Scientist: A tyrosine on a loop is the landmark of this site, which is built from loops of a PARP catalytic domain-containing protein. The target sequence is: MLEEVTSFRSDIRGANMWAEDDLGPGAPPCLQSYIEPVCDQVYRMYHGTTREAAEQIKVSGFKQSSGGMLGRGVYLSRDLEKASRYPLDLPENQRVVLRVKVKVGKVKKIDRQYHPLQKTWHDQGYDTAWCPPGCGMVPSGLEEDCVWDPKRITVIDEICPKTQGAQSARRY

The starting design, an 82-residue minibinder, is: NAALDRILARLVPPEDQEFIRRMRAAYDRGDYDAVEAIAEEWVQYTMREKGMSRAQAERYMNDAGTRMYDAEEADERARRQQ

Computed backbone of the complex, before any changes:
Amino acid sequence: MLEEVTSFRSDIRGANMWAEDDLGPGAPPCLQSYIEPVCDQVYRMYHGTTREAAEQIKVSGFKQSSGGMLGRGVYLSRDLEKASRYPLDLPENQRVVLRVKVKVGKVKKIDRQYHPLQKTWHDQGYDTAWCPPGCGMVPSGLEEDCVWDPKRITVIDEICPKTQGAQSARRY
Amino acid sequence: NAALDRILARLVPPEDQEFIRRMRAAYDRGDYDAVEAIAEEWVQYTMREKGMSRAQAERYMNDAGTRMYDAEEADERARRQQ
């Protein structure tokens, strides 16, 4: 009860440097991820990957993907549980989660398949594309962000993956 | 296209398949006004024929498109591996 009230109340605002839910494995979904990132704000996000990729990223920074549902960019989530499921083909104890800061810049909401800007939002001047949770575009129902310029992303540290119970974590 | 039809037959109920074909054709040619019009037709059909609210029908439509996207990406990945 109090944790849900706390999550609703104060830290959704743009003055808060962190837009994530730190409440642990049994906590409700990350409520900040339901709110469109505010233009030019800085958000804590997460990236689930392999040990090999994580070491490269720490040394050389991120690289744009060659593609994906939202086109080219670096795929991240404000929801730690979402990031903790990746890569999907590794068991959780072999996944690495990078905690990052992201200067989101100009944000475009992409909330349907075949959205006119689904792959071209950057060409139209946007710096980050945002898929809201629960809109049907992401199978897990969890939030996804795509950041065009890797220089907007700063690695903070590495943390352990954190998912809810095995049944709820296996929505694929 | 034959690959598209195979995935549709596997993942999408028959009554929905033509909406996706029409949306893909419009999207591929850049006719985004047509995409939005077809999406609206599909939403209205889904509300009427499946008894869904508008929000439910929109999610239903997105879920189907996402399943198609994921299946096509998996097929493309398999074809690139040598």

How do they meet?

Colleague: All the structures and outcomes here are computer predictions, with nothing measured. That tyrosine is the target's Tyr114, and the binder gathers Met23, Arg24 and Tyr27 from helix 2 and Val35 from helix 3 around it. The binder's Glu36 forms a salt bridge with target Arg112, while helix 4 runs along the target's loops around Gln113, Gly136 and Met69.

Scientist: Take that as the working design. Does Asn62→Asp make the binder stick better?

Colleague: No, predicted binding is worse. Asn62, on helix 4, hydrogen-bonds to the backbone of target Asp111, Gln113 and Cys135 and rests against Arg112 and Gly136. The mutant has no reliable placement on the target. Aspartate keeps the shape but trades a hydrogen-bond donor for a negative charge, which probably suits those backbone groups poorly. Asn62 stays.

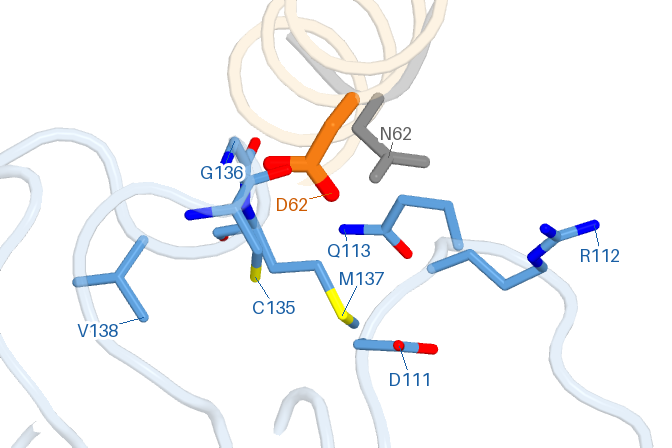
Asn62→Asp is overlaid on the earlier pose, with the old side chain gray, the new one orange, and target residues including Asp111, Gln113 and Cys135 blue. Dashes in these pictures mark polar contacts in a single prediction; the discussion ignores those that don't recur across predictions.

Scientist: How would you characterise the outcome of Tyr27→Trp?

Colleague: Impaired binding, as modelled. The binder's Tyr27 lies against target Tyr114, and with tryptophan the arrangement of the complex becomes uncertain. Both are aromatic, so I suspect the larger ring system fits less well, or the hydroxyl is missed.

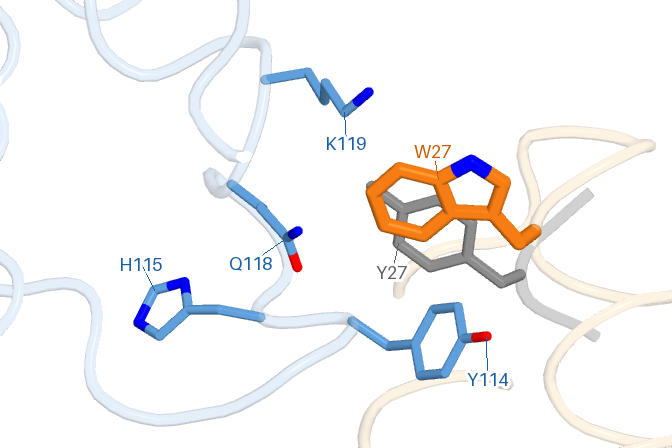
Tyr27→Trp is shown with target Tyr114, His115, Gln118 and Lys119.

Scientist: Does Arg59→Glu tend to improve binding or spoil it?

Colleague: It is predicted to spoil it. Arg59, on helix 4, hydrogen-bonds to the backbone of target Gly134. Glutamate is shorter and cannot donate to a backbone carbonyl, which may be why this mutant finds no convincing position.

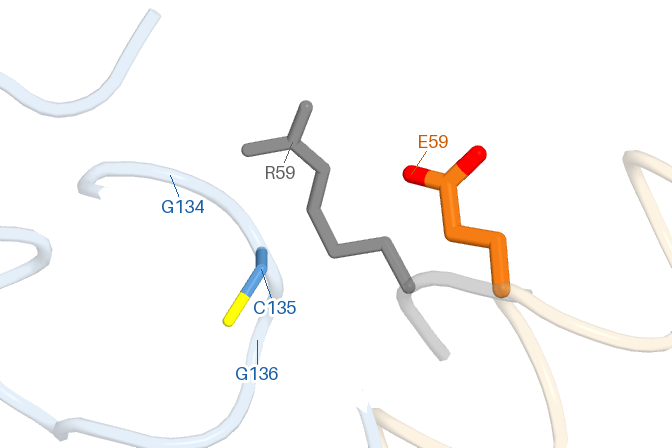
Arg59→Glu appears beside target Gly134, Cys135 and Gly136.

Scientist: Does Tyr32→Leu compromise recognition of the target?

Colleague: Yes, computed recognition suffers. Tyr32, on helix 3, sits against target Pro116, whereas the leucine mutant cannot be placed with confidence. Aromatic faces often stack well on proline rings, and a branched aliphatic side chain is plausibly a poor substitute.

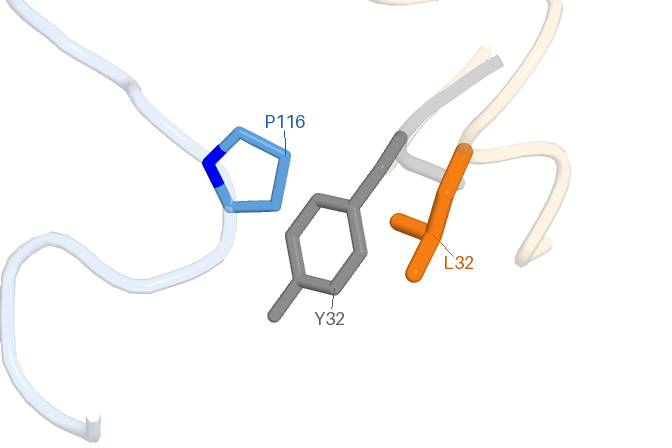
Tyr32→Leu is laid onto the earlier pose next to target Pro116.

Scientist: Up, down or flat: where does Arg24→Pro take binding?

Colleague: Down, in the prediction. The binder's Arg24 leans on target Tyr114, and no dependable pose emerges with proline. Proline removes the long side chain and also tends to distort helices, so either effect could be responsible.

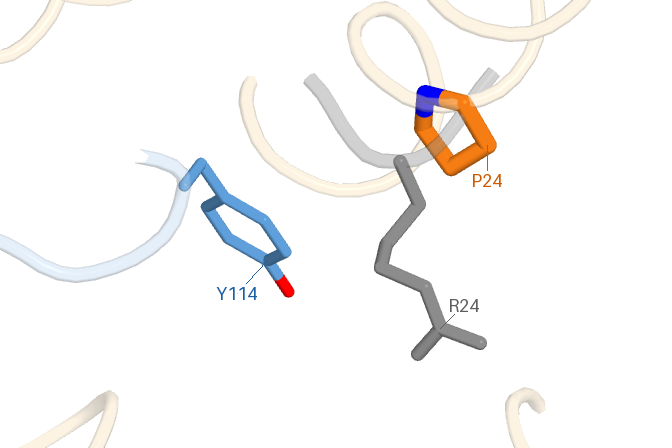
Arg24→Pro is superimposed on the earlier pose beside target Tyr114.

Scientist: True or false: Arg24→Gly would cost the binder some binding.

Colleague: True, a loss is expected. Glycine has no side chain to offer target Tyr114, and the pose is again uncertain. Both replacements suggest that arginine's packing matters, though both are also poor helix formers. The working design is still the starting sequence.

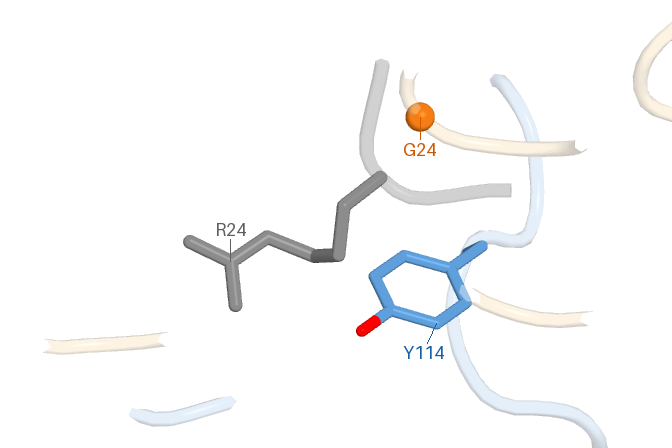
Arg24→Gly is set on the earlier pose with target Tyr114.

Scientist: Does Glu58→Arg make the binder stick better?

Colleague: Yes, it improves predicted binding. Glu58, on helix 4, has no consistent contact with the target. The new arginine comes close to target Arg112, where like charges would ordinarily repel, so the contacts don't explain the gain. Arg58 joins the working design.

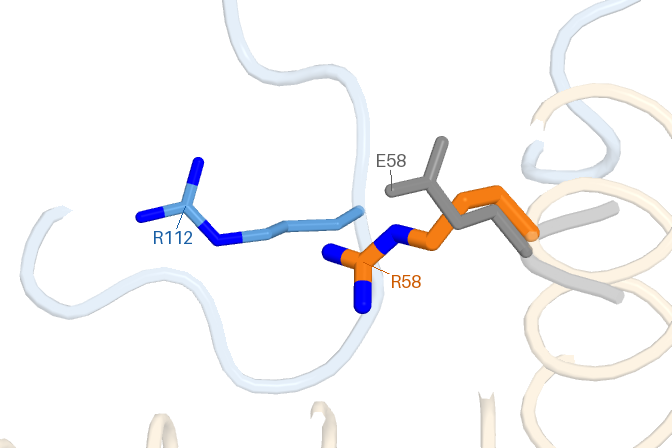
Glu58→Arg is shown with target Arg112.

Scientist: On that background, characterise the outcome of Ala39→His.

Colleague: Severely impaired binding is predicted. Ala39, on helix 3, makes no steady target contact, yet histidine leaves the complex without a trustworthy arrangement. There is no lost contact to blame, though perhaps the ring crowds its surroundings. Alanine stays.

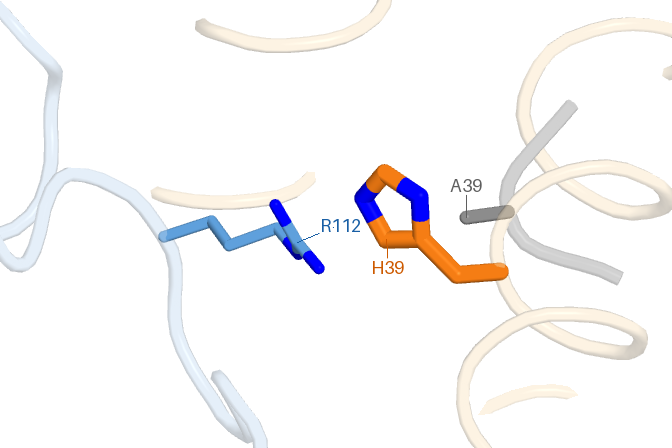
Ala39→His is drawn with target Arg112.

Scientist: Would Gly65→Gln tend to improve binding or spoil it?

Colleague: It spoils modelled binding badly. Gly65, on helix 4, only grazes target Gln113, and the mutant has no well-defined pose. My inference is that having no side chain here lets the helix approach the target's loop closely.

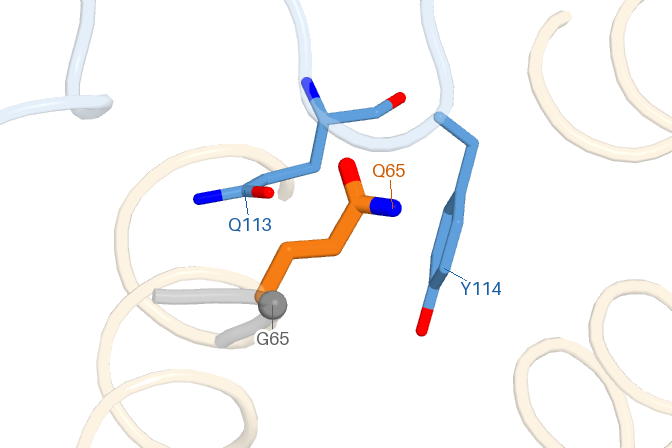
Gly65→Gln is overlaid on the earlier pose near target Gln113 and Tyr114.

Scientist: Is recognition compromised by Asn62→Gln?

Colleague: Yes, and heavily, according to the prediction. Glutamine retains the amide that the binder's Asn62 presents to the backbone of target Asp111, Gln113 and Cys135, but holds it one carbon farther out, and no reliable placement results. Together with the aspartate mutant, this suggests that the site needs both asparagine's chemistry and its reach.

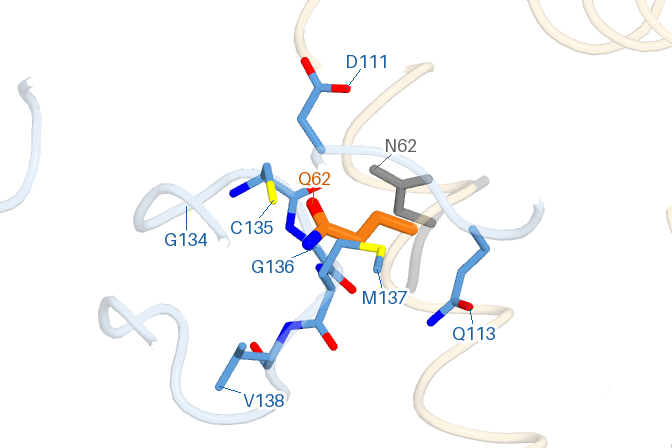
Asn62→Gln is laid onto the earlier pose among target residues including Asp111, Gln113, Cys135 and Gly136.

Scientist: Up, down or flat for Gly65→Thr?

Colleague: Computed binding goes far down. Where the binder's glycine just brushes target Gln113, threonine adds a branch right beside the backbone, and the pose becomes doubtful. It is smaller than glutamine and still fares badly, so there seems to be very little room. Gly65 is kept.

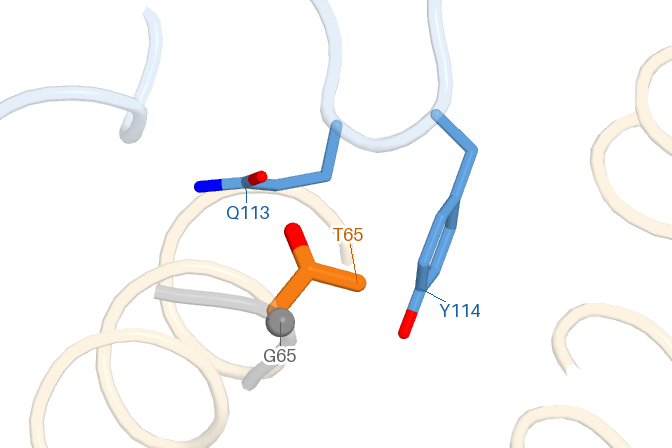
Gly65→Thr is superimposed on the earlier pose with target Gln113 and Tyr114.

Scientist: True or false: Val35→Arg would cost some binding.

Colleague: True, and the predicted loss is large. In the working design, Val35 makes only glancing contact with target Tyr114, and the mutant cannot be positioned with any certainty. A long, charged side chain may disturb the cluster of binder residues around that tyrosine. Valine remains.

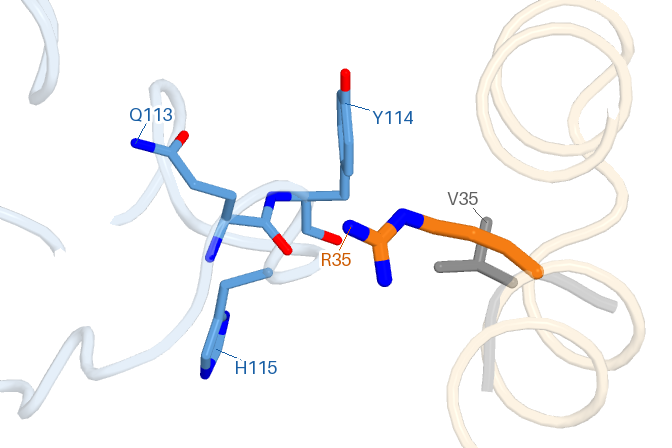
Val35→Arg is set on the earlier pose beside target Gln113, Tyr114 and His115.

Scientist: Does the binder stick better with Asp70→Glu?

Colleague: Yes, it is expected to. Asp70, on helix 4, scarcely reaches target Pro139, while glutamate settles against it. The charge is the same, so the extra methylene probably supplies the reach to meet the proline ring. The working design now carries Glu58→Arg/Asp70→Glu.

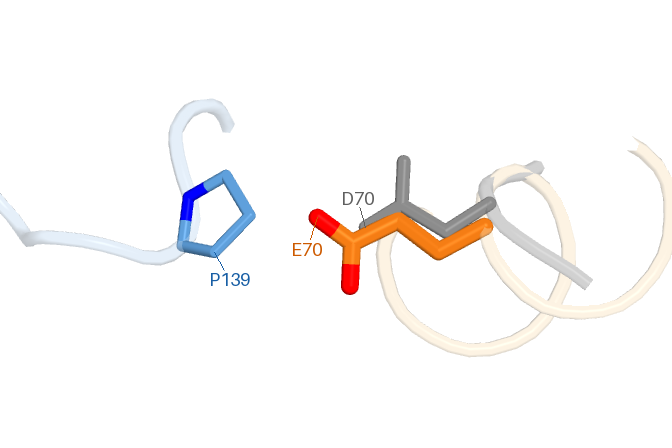
Asp70→Glu appears next to target Pro139.

Scientist: How would you describe the outcome of Asp63→Gln?

Colleague: Greatly improved binding, as modelled. Asp63, also on helix 4, hardly touches target Gly136. Gln63 nestles against that glycine, and their backbones form a hydrogen bond. Since that bond doesn't involve the side chain, I infer that a neutral residue better suited to a helix helps the main chains come together. Gln63 is carried forward.

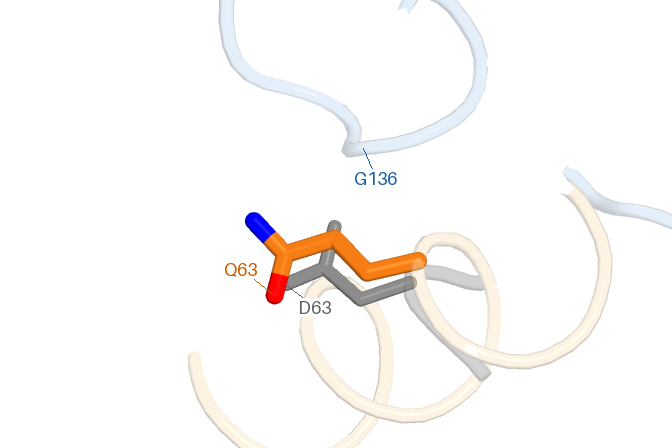
Asp63→Gln is shown with target Gly136.

Scientist: Does Tyr32→Ile compromise recognition?

Colleague: Yes, predicted recognition is poorer. Isoleucine still contacts target Pro116, as tyrosine does, but the binder's Tyr27 loses a hydrogen bond that it makes in the working design to the backbone of target His115. With leucine also faring worse, the aromatic ring may help seat this whole part of the binder. Tyr32 stays.

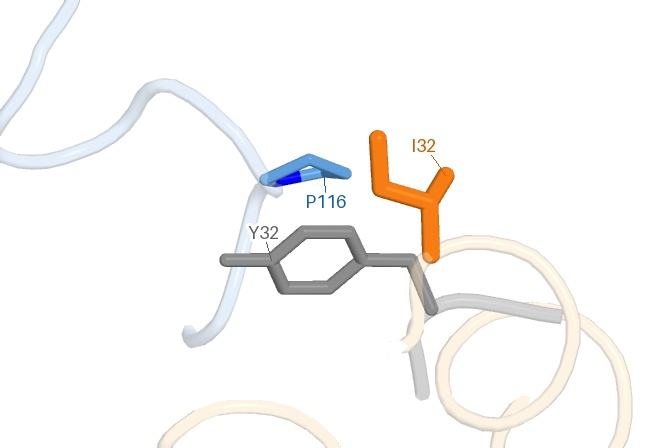
Tyr32→Ile is drawn beside target Pro116.

Scientist: Which design comes out best overall?

Colleague: The one with Glu58→Arg/Asp63→Gln/Asp70→Glu, which is predicted to bind far better than the start and has a confidently modelled interface. Its sequence is: NAALDRILARLVPPEDQEFIRRMRAAYDRGDYDAVEAIAEEWVQYTMREKGMSRAQARRYMNQAGTRMYEAEEADERARRQQ

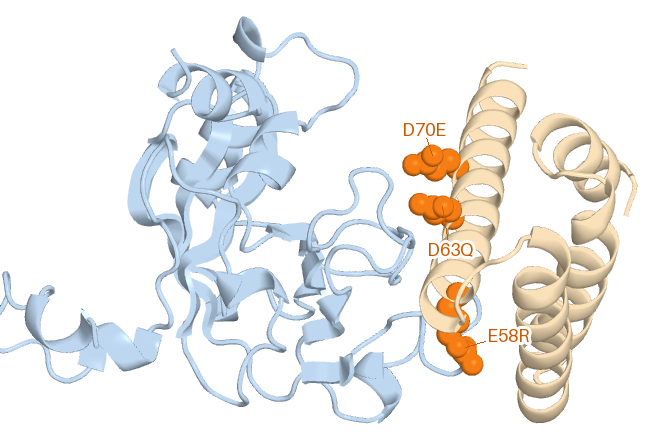
The whole final complex has the target in pale blue, the binder in pale orange, and the side chains that differ from the start as orange spheres.

Scientist: So what does this target want from a binder?

Colleague: The predictions favor a cradle for target Tyr114 made of the binder's Met23, Arg24 and Tyr27, with Tyr27 also hydrogen-bonding to the backbone of target His115. Alongside, they favor an aromatic Tyr32 against target Pro116.

On helix 4, they favor the short amide of Asn62 for the target's exposed backbone, a neutral Gln63 against target Gly136, and a Glu70 long enough to reach target Pro139. Arginine is preferred to glutamate at 59, where it now rests on target Cys135, and at 58, for reasons that remain unclear.

The modelled interface also includes the binder's Glu36 paired with target Arg112, its Thr66 hydrogen-bonding to target Gln113, Gly136 and Met137, and its Tyr69 against target Gly68 and Met69. As with Met23, no mutant tests those positions.

The predictions argue against added bulk at binder positions 35, 39 and 65, proline or glycine at 24, tryptophan at 27, leucine or isoleucine at 32, and even asparagine's close relatives at 62.